Side-chain replacements in a nanobody against a Hungatella LpdD-like protein

The target was the LpdD-like chaperone-like domain-containing protein from Hungatella.

Target sequence: MFEELMDFTMTGHGVSVQFRVLRMGTDCLVLAAGGDTGHIGAIAFGDRDECLSNAREGHREGVVTELIYRELESVVPGGLAVLAGIHVDGITKEQITGVIALCEEGAHRIAAGLRQDQKEEKGGNQNG

Starting nanobody: QVQLQESGGGLVQAGGSLRLSCAASGSGFRYYPVGWYRQAPGKQRELVAVIRIVGTNYADSVKGRFTISRDNAKNTVYLQMDSLRPEDTAVYYCNAKLELQGELDYWGQGTQVTVSS

Structure prediction before any mutation:
Amino acid sequence: MFEELMDFTMTGHGVSVQFRVLRMGTDCLVLAAGGDTGHIGAIAFGDRDECLSNAREGHREGVVTELIYRELESVVPGGLAVLAGIHVDGITKEQITGVIALCEEGAHRIAAGLRQDQKEEKGGNQNG
Amino acid sequence: QVQLQESGGGLVQAGGSLRLSCAASGSGFRYYPVGWYRQAPGKQRELVAVIRIVGTNYADSVKGRFTISRDNAKNTVYLQMDSLRPEDTAVYYCNAKLELQGELDYWGQGTQVTVSS
Repeated sequence: MFEELMDFTMTGHGVSVQFRVLRMGTDCLVLAAGGDTGHIGAIAFGDRDECLSNAREGHREGVVTELIYRELESVVPGGLAVLAGIHVDGITKEQITGVIALCEEGAHRIAAGLRQDQKEEKGGNQNG
Repeated sequence: QVQLQESGGGLVQAGGSLRLSCAASGSGFRYYPVGWYRQAPGKQRELVAVIRIVGTNYADSVKGRFTISRDNAKNTVYLQMDSLRPEDTAVYYCNAKLELQGELDYWGQGTQVTVSS
């Protein structure tokens, strides 16, 4: 069973990145898609002890998946998978820094949402 | 716009140790992959070590002797160089390079390491 926790878009610097967050028991899946077209270019997957990071040939979104993974690993009790695909036709240096800024801000927003979800779940377990 | 400043170079006897520092100014530095490169006279610049958000990698010639590390609170990347050899003599450069379709690429001015036999 899984539950969608969050679906939101960060916009700025001439780019947009959509984030979707699903809970699968104690595990969490995060999707980040942005720019002109979404796709899957990279993955960061693991737990607090180990992280596997890889990208498809010709794709460089590894910094995005790793950034989001590192920001979230401390707030996910179980496994964490982050997949991302961001493509901007004719991307500029300002847009590169913009994507990084949006992903950092998005990851912080996801972390806050995950912490809130855990409080509600633990409170429910203690009350139940 | 990241600015990088290396320090910690100098003269050391073979078998000795040095610790290089790469101090950065600018936001977001903690997300940049950072590499140490070196260039000896008459040779091409070569990668020595790189630290990414996930993982590190070393040139075969320095594995087990050099350790790259990062202190995000100080915005600084270090290269600990142990068991130094005369062939490690070079100018060492710090590089911060972030790739996402295009690239953001910044270099320091370099610091000299001289290992006497």

All structures and effects on binding were computed rather than measured.

The first candidate was R30K+L100F. In the binder, Arg30 of CDR1 formed a salt bridge with target Glu104, and Leu100 of CDR3 lay against target Glu61 and Val99. Predicted binding was essentially unchanged, and the starting design remained the parent sequence. Lys30 only grazed the target, while Phe100 added contacts with target Val64, Ile86, Ile91 and Ile96. A loss and a gain may have cancelled.

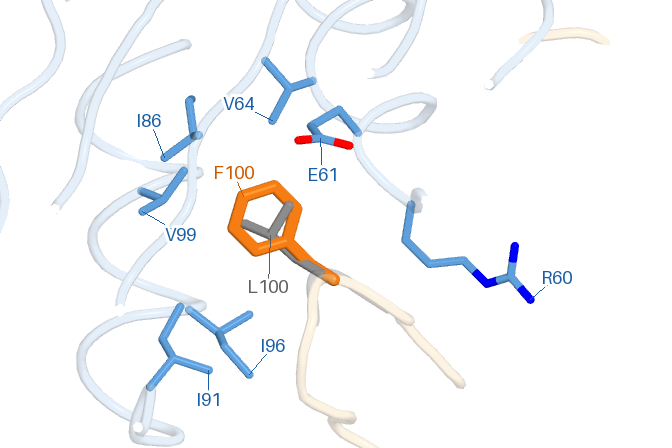
L100F near target Val64, Ile86, Ile91 and Ile96, with the old side chain gray, the new one orange and target residues blue. These views use one predicted model apiece and draw its polar contacts as dashes; the text follows the consensus of the predictions, so the two can differ.

G28F+L98F changed binder Gly28 in CDR1, which had no lasting contact, and Leu98 in CDR3, which touched target Val63 and Ile100. Predicted affinity rose, and this became the parent sequence. Phe28 lay along a target helix at Thr97, Ile100, Ala101 and Glu104, and Phe98 added target Ile96. The rings probably covered more nonpolar surface, although neither was introduced alone.

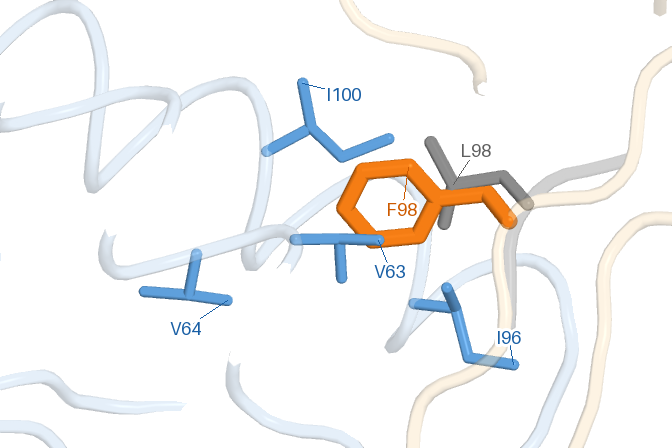
L98F beside target Val63, Val64, Ile96 and Ile100.

F28Y+Y31K altered that helix-facing Phe28 and binder Tyr31, which rested on target Leu67 and Ile100 and hydrogen-bonded to Glu71 and Glu104. The candidate came out far behind in the prediction and could not be placed reliably on the target. Lysine might suit the glutamates in charge, but it probably could not replace a ring that supplied both packing and hydrogen bonds. The added hydroxyl at position 28 may also have contributed.

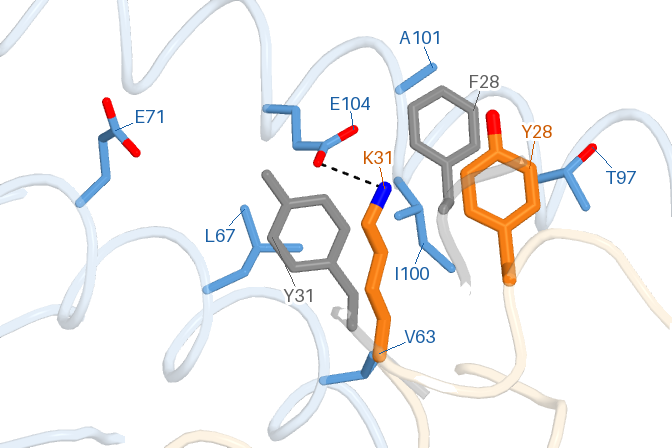
F28Y and Y31K with target Leu67, Glu71, Ile100 and Glu104.

In R30S+F98R, the binder exchanged Arg30, paired with target Glu104, and Phe98, seated on target Val63, Ile96 and Ile100. Predicted affinity fell sharply, with no dependable binding geometry. A charge on that hydrophobic patch was a likely cause, perhaps compounded by removal of the salt bridge.

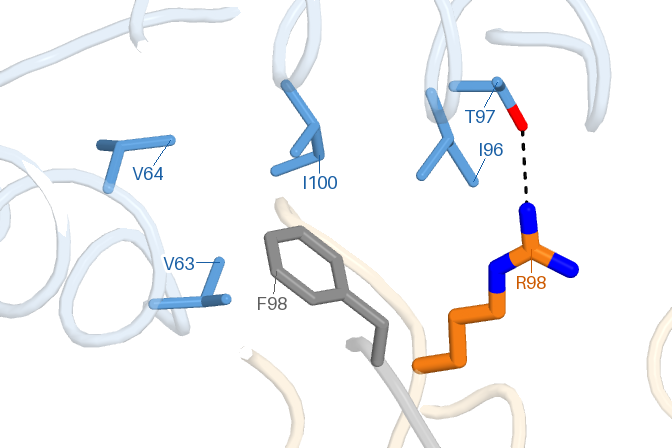
F98R with target Val63, Ile96 and Ile100.

F28L+R30N replaced binder Phe28 and Arg30, both in contact with the target helix bearing Glu104. The modelled interaction became much weaker. Leu28 retained only target Thr97, Asn30 had no stable partner, and the nanobody shifted, breaking the hydrogen bond from its Tyr31 to target Glu71. The shorter side chains apparently anchored CDR1 less well.

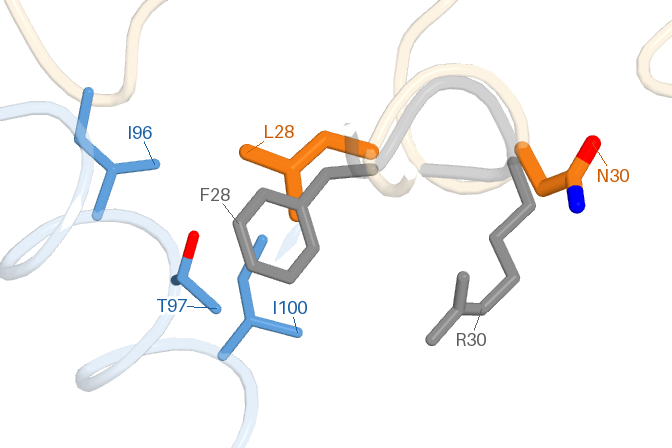
F28L and R30N near target Ile96, Thr97 and Ile100, with the old binder superimposed on the new pose.

G102E+E103I concerned binder Gly102 and Glu103 in CDR3, which lightly brushed the target around Ile91, Lys93 and Ile96. This pair was expected to hurt binding. Glu102 settled against target Ile91, while Ile103 stayed peripheral. The contacts did not explain the decline, though the loop may have needed glycine's backbone freedom.

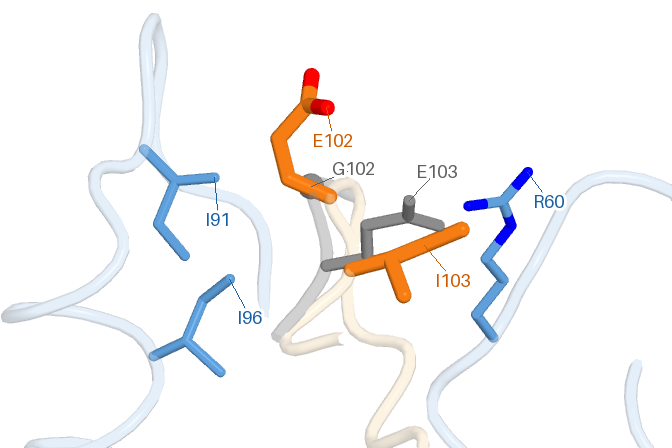
G102E and E103I near target Arg60, Ile91 and Ile96.

Y31K+L104Y changed binder Tyr31, with its hydrogen bonds to target Glu71 and Glu104, and Leu104 of CDR3, which leaned on target Lys93 and Ile96. Predicted binding was greatly reduced, and no reliable complex emerged. Lys31 had again accompanied a large loss, suggesting a need for the tyrosine, but the bulkier Tyr104 could have shared the blame.

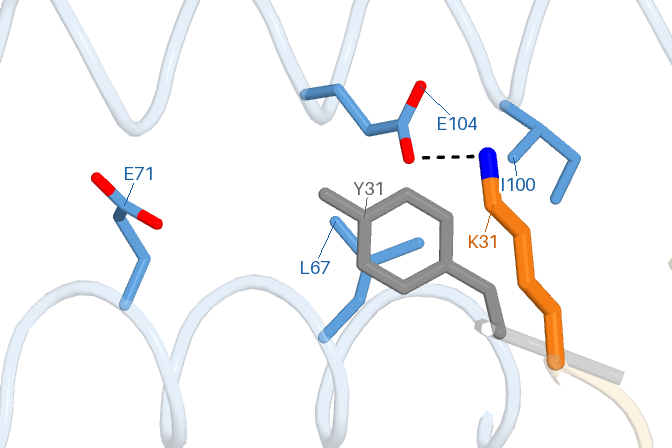
Y31K with target Leu67, Glu71, Ile100 and Glu104.

R52K+I53V lay in CDR2, where binder Arg52 formed a salt bridge with target Glu66 and Ile53 contacted target Glu66, Leu67 and Arg70. The candidate came out ahead in the prediction and became the parent sequence. Lys52 scarcely reached Glu66, and Val53 gave up Leu67 while keeping the backbone hydrogen bond to Arg70. These reduced contacts did not account for the gain; smaller side chains may simply have let the loop sit more easily.

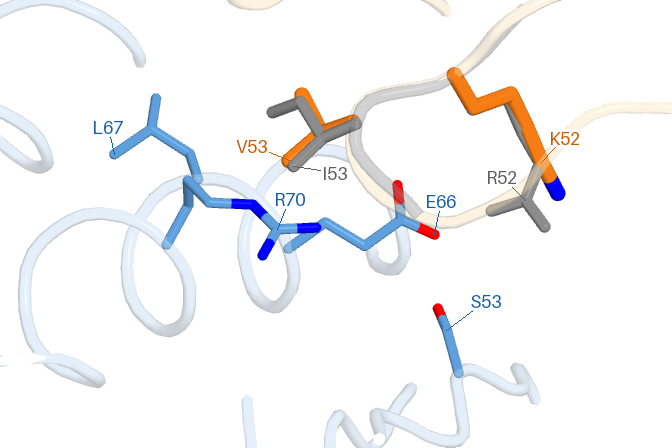
R52K and I53V beside target Ser53, Glu66, Leu67 and Arg70.

K52T+L104E replaced the lightly engaged binder Lys52 and the Leu104 that rested on target Lys93 and Ile96. Predicted affinity fell steeply. Thr52 remained marginal, while the new glutamate left both of leucine's partners and only grazed target Arg60. Despite new contacts elsewhere, target Glu71 lost its hydrogen bond from binder Tyr31 and the salt bridge that binder Arg30 had by then formed with it. Putting a charge at a nonpolar contact may have unsettled the wider interface.

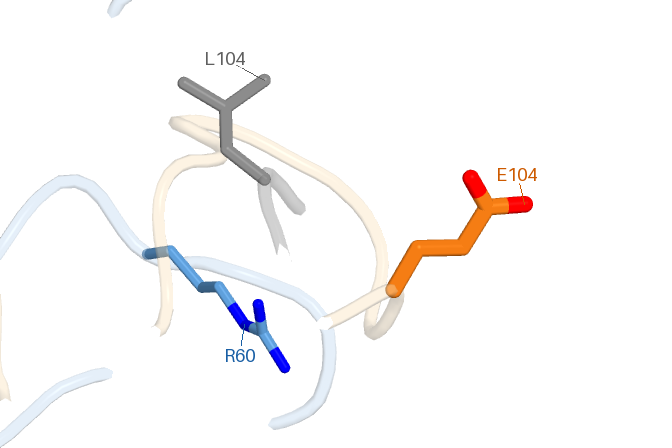
L104E near target Arg60, with the old binder superimposed on the new pose.

F28L+F98L exchanged the binder's two phenylalanines that met target Ile100, Phe28 also touching Thr97 and Ala101, and Phe98 also touching Val63 and Ile96. The modelled interaction weakened. Leu28 no longer reached target Thr97, and Leu98 missed Ile96. Leucine preserved the hydrophobic character but seemingly lacked the reach of a ring.

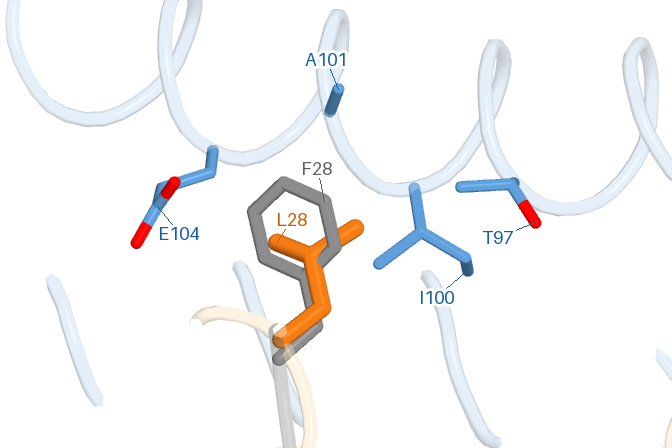
F28L beside target Thr97, Ile100, Ala101 and Glu104.

F28L+L100F combined the same CDR1 replacement with a change at binder Leu100, then touching target Glu61, Val64 and Val99. The prediction put this candidate far behind. Leu28 again lost Thr97, and Phe100 gained target Val63, Ile86 and Ile91, but binder Val54 lost its backbone hydrogen bond to target Glu66. Phe100 had been tolerated in the first candidate, so any cost probably depended on its surroundings. In neither case did its extra contacts bring a net predicted gain.

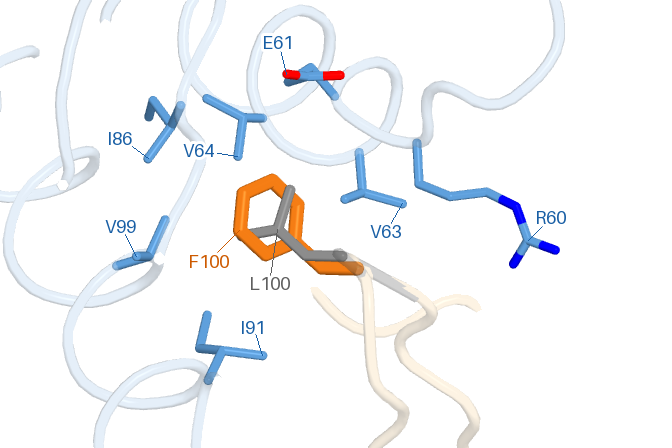
L100F among target Glu61, Val63, Val64, Ile86, Ile91 and Val99.

V53Y+F98V altered binder Val53, beside target Glu66 and Arg70, and Phe98 on its hydrophobic patch. A large fall in predicted affinity followed. Tyr53 reached target Cys51 and Tyr69 and hydrogen-bonded to Glu73, but the CDR2 backbone bonds to Glu66 and Arg70 disappeared. Val98 kept only target Val63. The new contacts probably could not offset these losses.

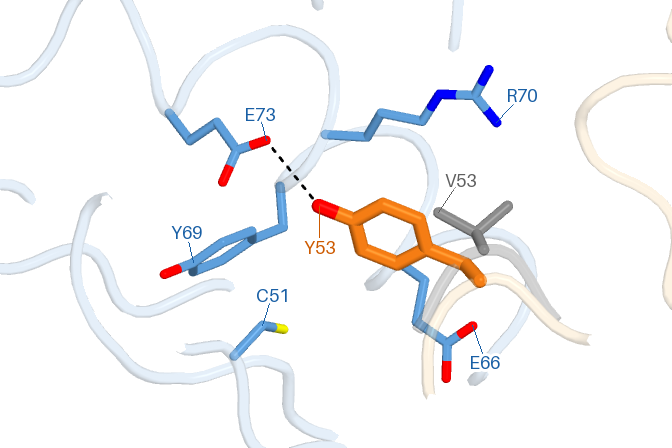
V53Y with target Cys51, Glu66, Tyr69, Arg70 and Glu73.

K52S+G102P involved two binder residues with only faint contacts, Lys52 near target Glu66 and Gly102 near target Ile91 and Ile96. The replacements were expected to hurt badly, and the nanobody's placement became uncertain. With little direct contact at stake, distortion of CDR3 by the rigid proline was plausible, although an effect of serine could not be excluded.

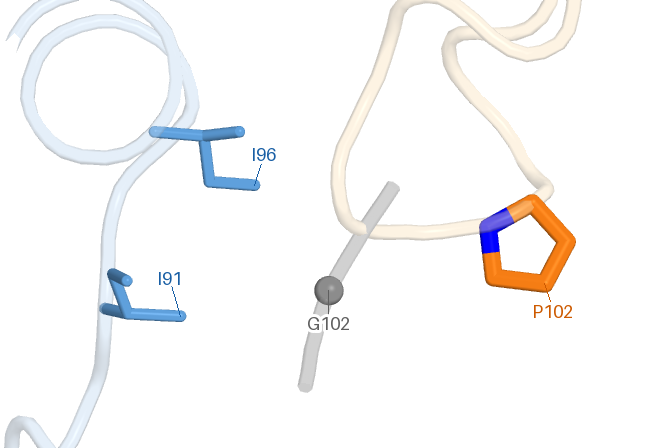
G102P near target Ile91 and Ile96, with the variant superimposed on the earlier design's pose.

F28P+Y31R changed binder Phe28 and Tyr31, the CDR1 rings that both touched target Ile100. Predicted binding was severely reduced, leaving no trustworthy pose to inspect. Proline probably could not cover the helix as phenylalanine had, and arginine, like lysine, seemed a poor substitute for tyrosine.

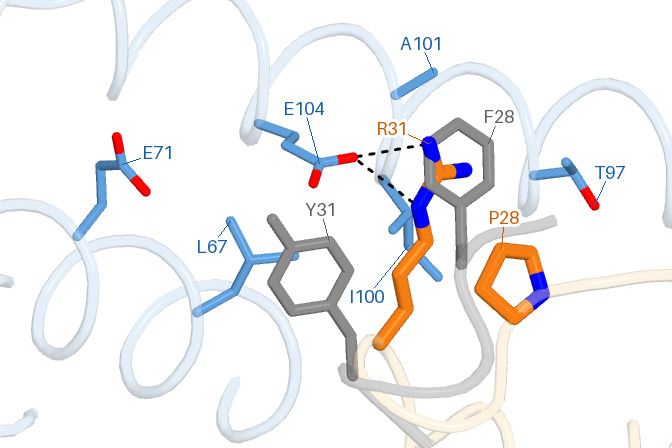
F28P and Y31R with target Leu67, Glu71, Thr97, Ile100 and Glu104.

G102P+L104A replaced binder Gly102, at the edge of target Ile91 and Ile96, and Leu104, against target Lys93 and Ile96. The modelled interaction was far weaker, and no arrangement was predicted with confidence. A stiffened loop, the loss of leucine's packing, or both could have been responsible.

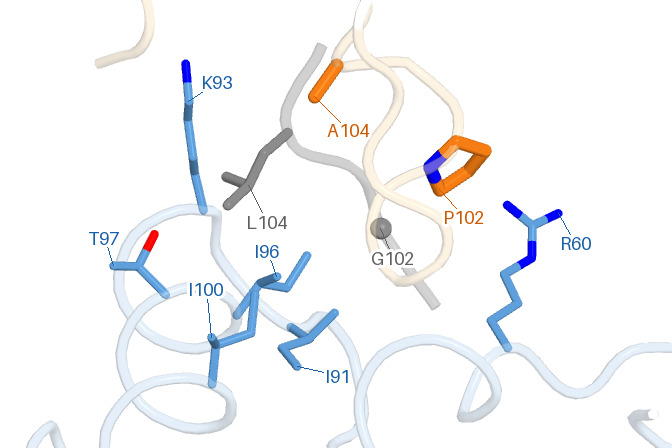
G102P and L104A with target Ile91, Lys93 and Ile96.

The best design carried G28F+R52K+I53V+L98F. It came out far ahead of the starting nanobody in the prediction, with moderate confidence in its modelled interface.

Final sequence: QVQLQESGGGLVQAGGSLRLSCAASGSFFRYYPVGWYRQAPGKQRELVAVIKVVGTNYADSVKGRFTISRDNAKNTVYLQMDSLRPEDTAVYYCNAKFELQGELDYWGQGTQVTVSS

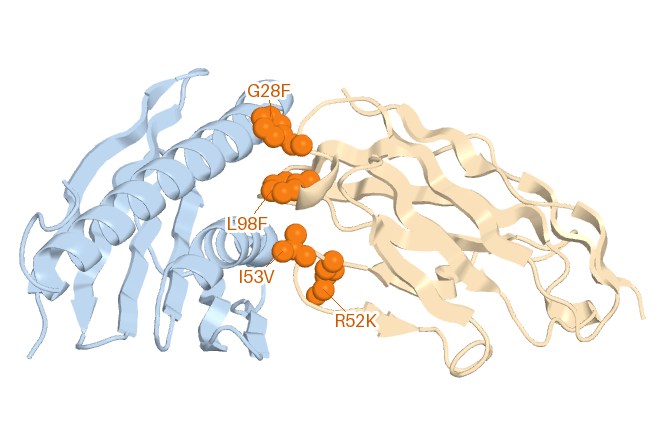
The final complex, with the target pale blue, the binder pale orange and side chains that differ from the start as orange spheres.

Against this target, the predictions favored aromatic coverage of the helical surface around target Ile100: phenylalanine at binder positions 28 and 98, and tyrosine at 31, which also hydrogen-bonded to target Glu71 and Glu104. They favored keeping the binder's salt-bridging Arg30, flexible Gly102 and aliphatic Leu100 and Leu104. In CDR2 they preferred Lys52 together with a compact Val53, with backbone hydrogen bonds from binder Val53 and Val54 to target Arg70 and Glu66. Binder Glu99 and Gln101 supplied a salt bridge to target Arg60 and a hydrogen bond to the target backbone at Val88, but were never varied.

The predictions disfavored candidates with positive charge at binder position 31 or 98, smaller side chains at 28 or 98, tyrosine at 53, proline or glutamate at 102, or a charged, tiny or aromatic residue at 104. Because every candidate carried two replacements, these preferences at single positions remained inferences.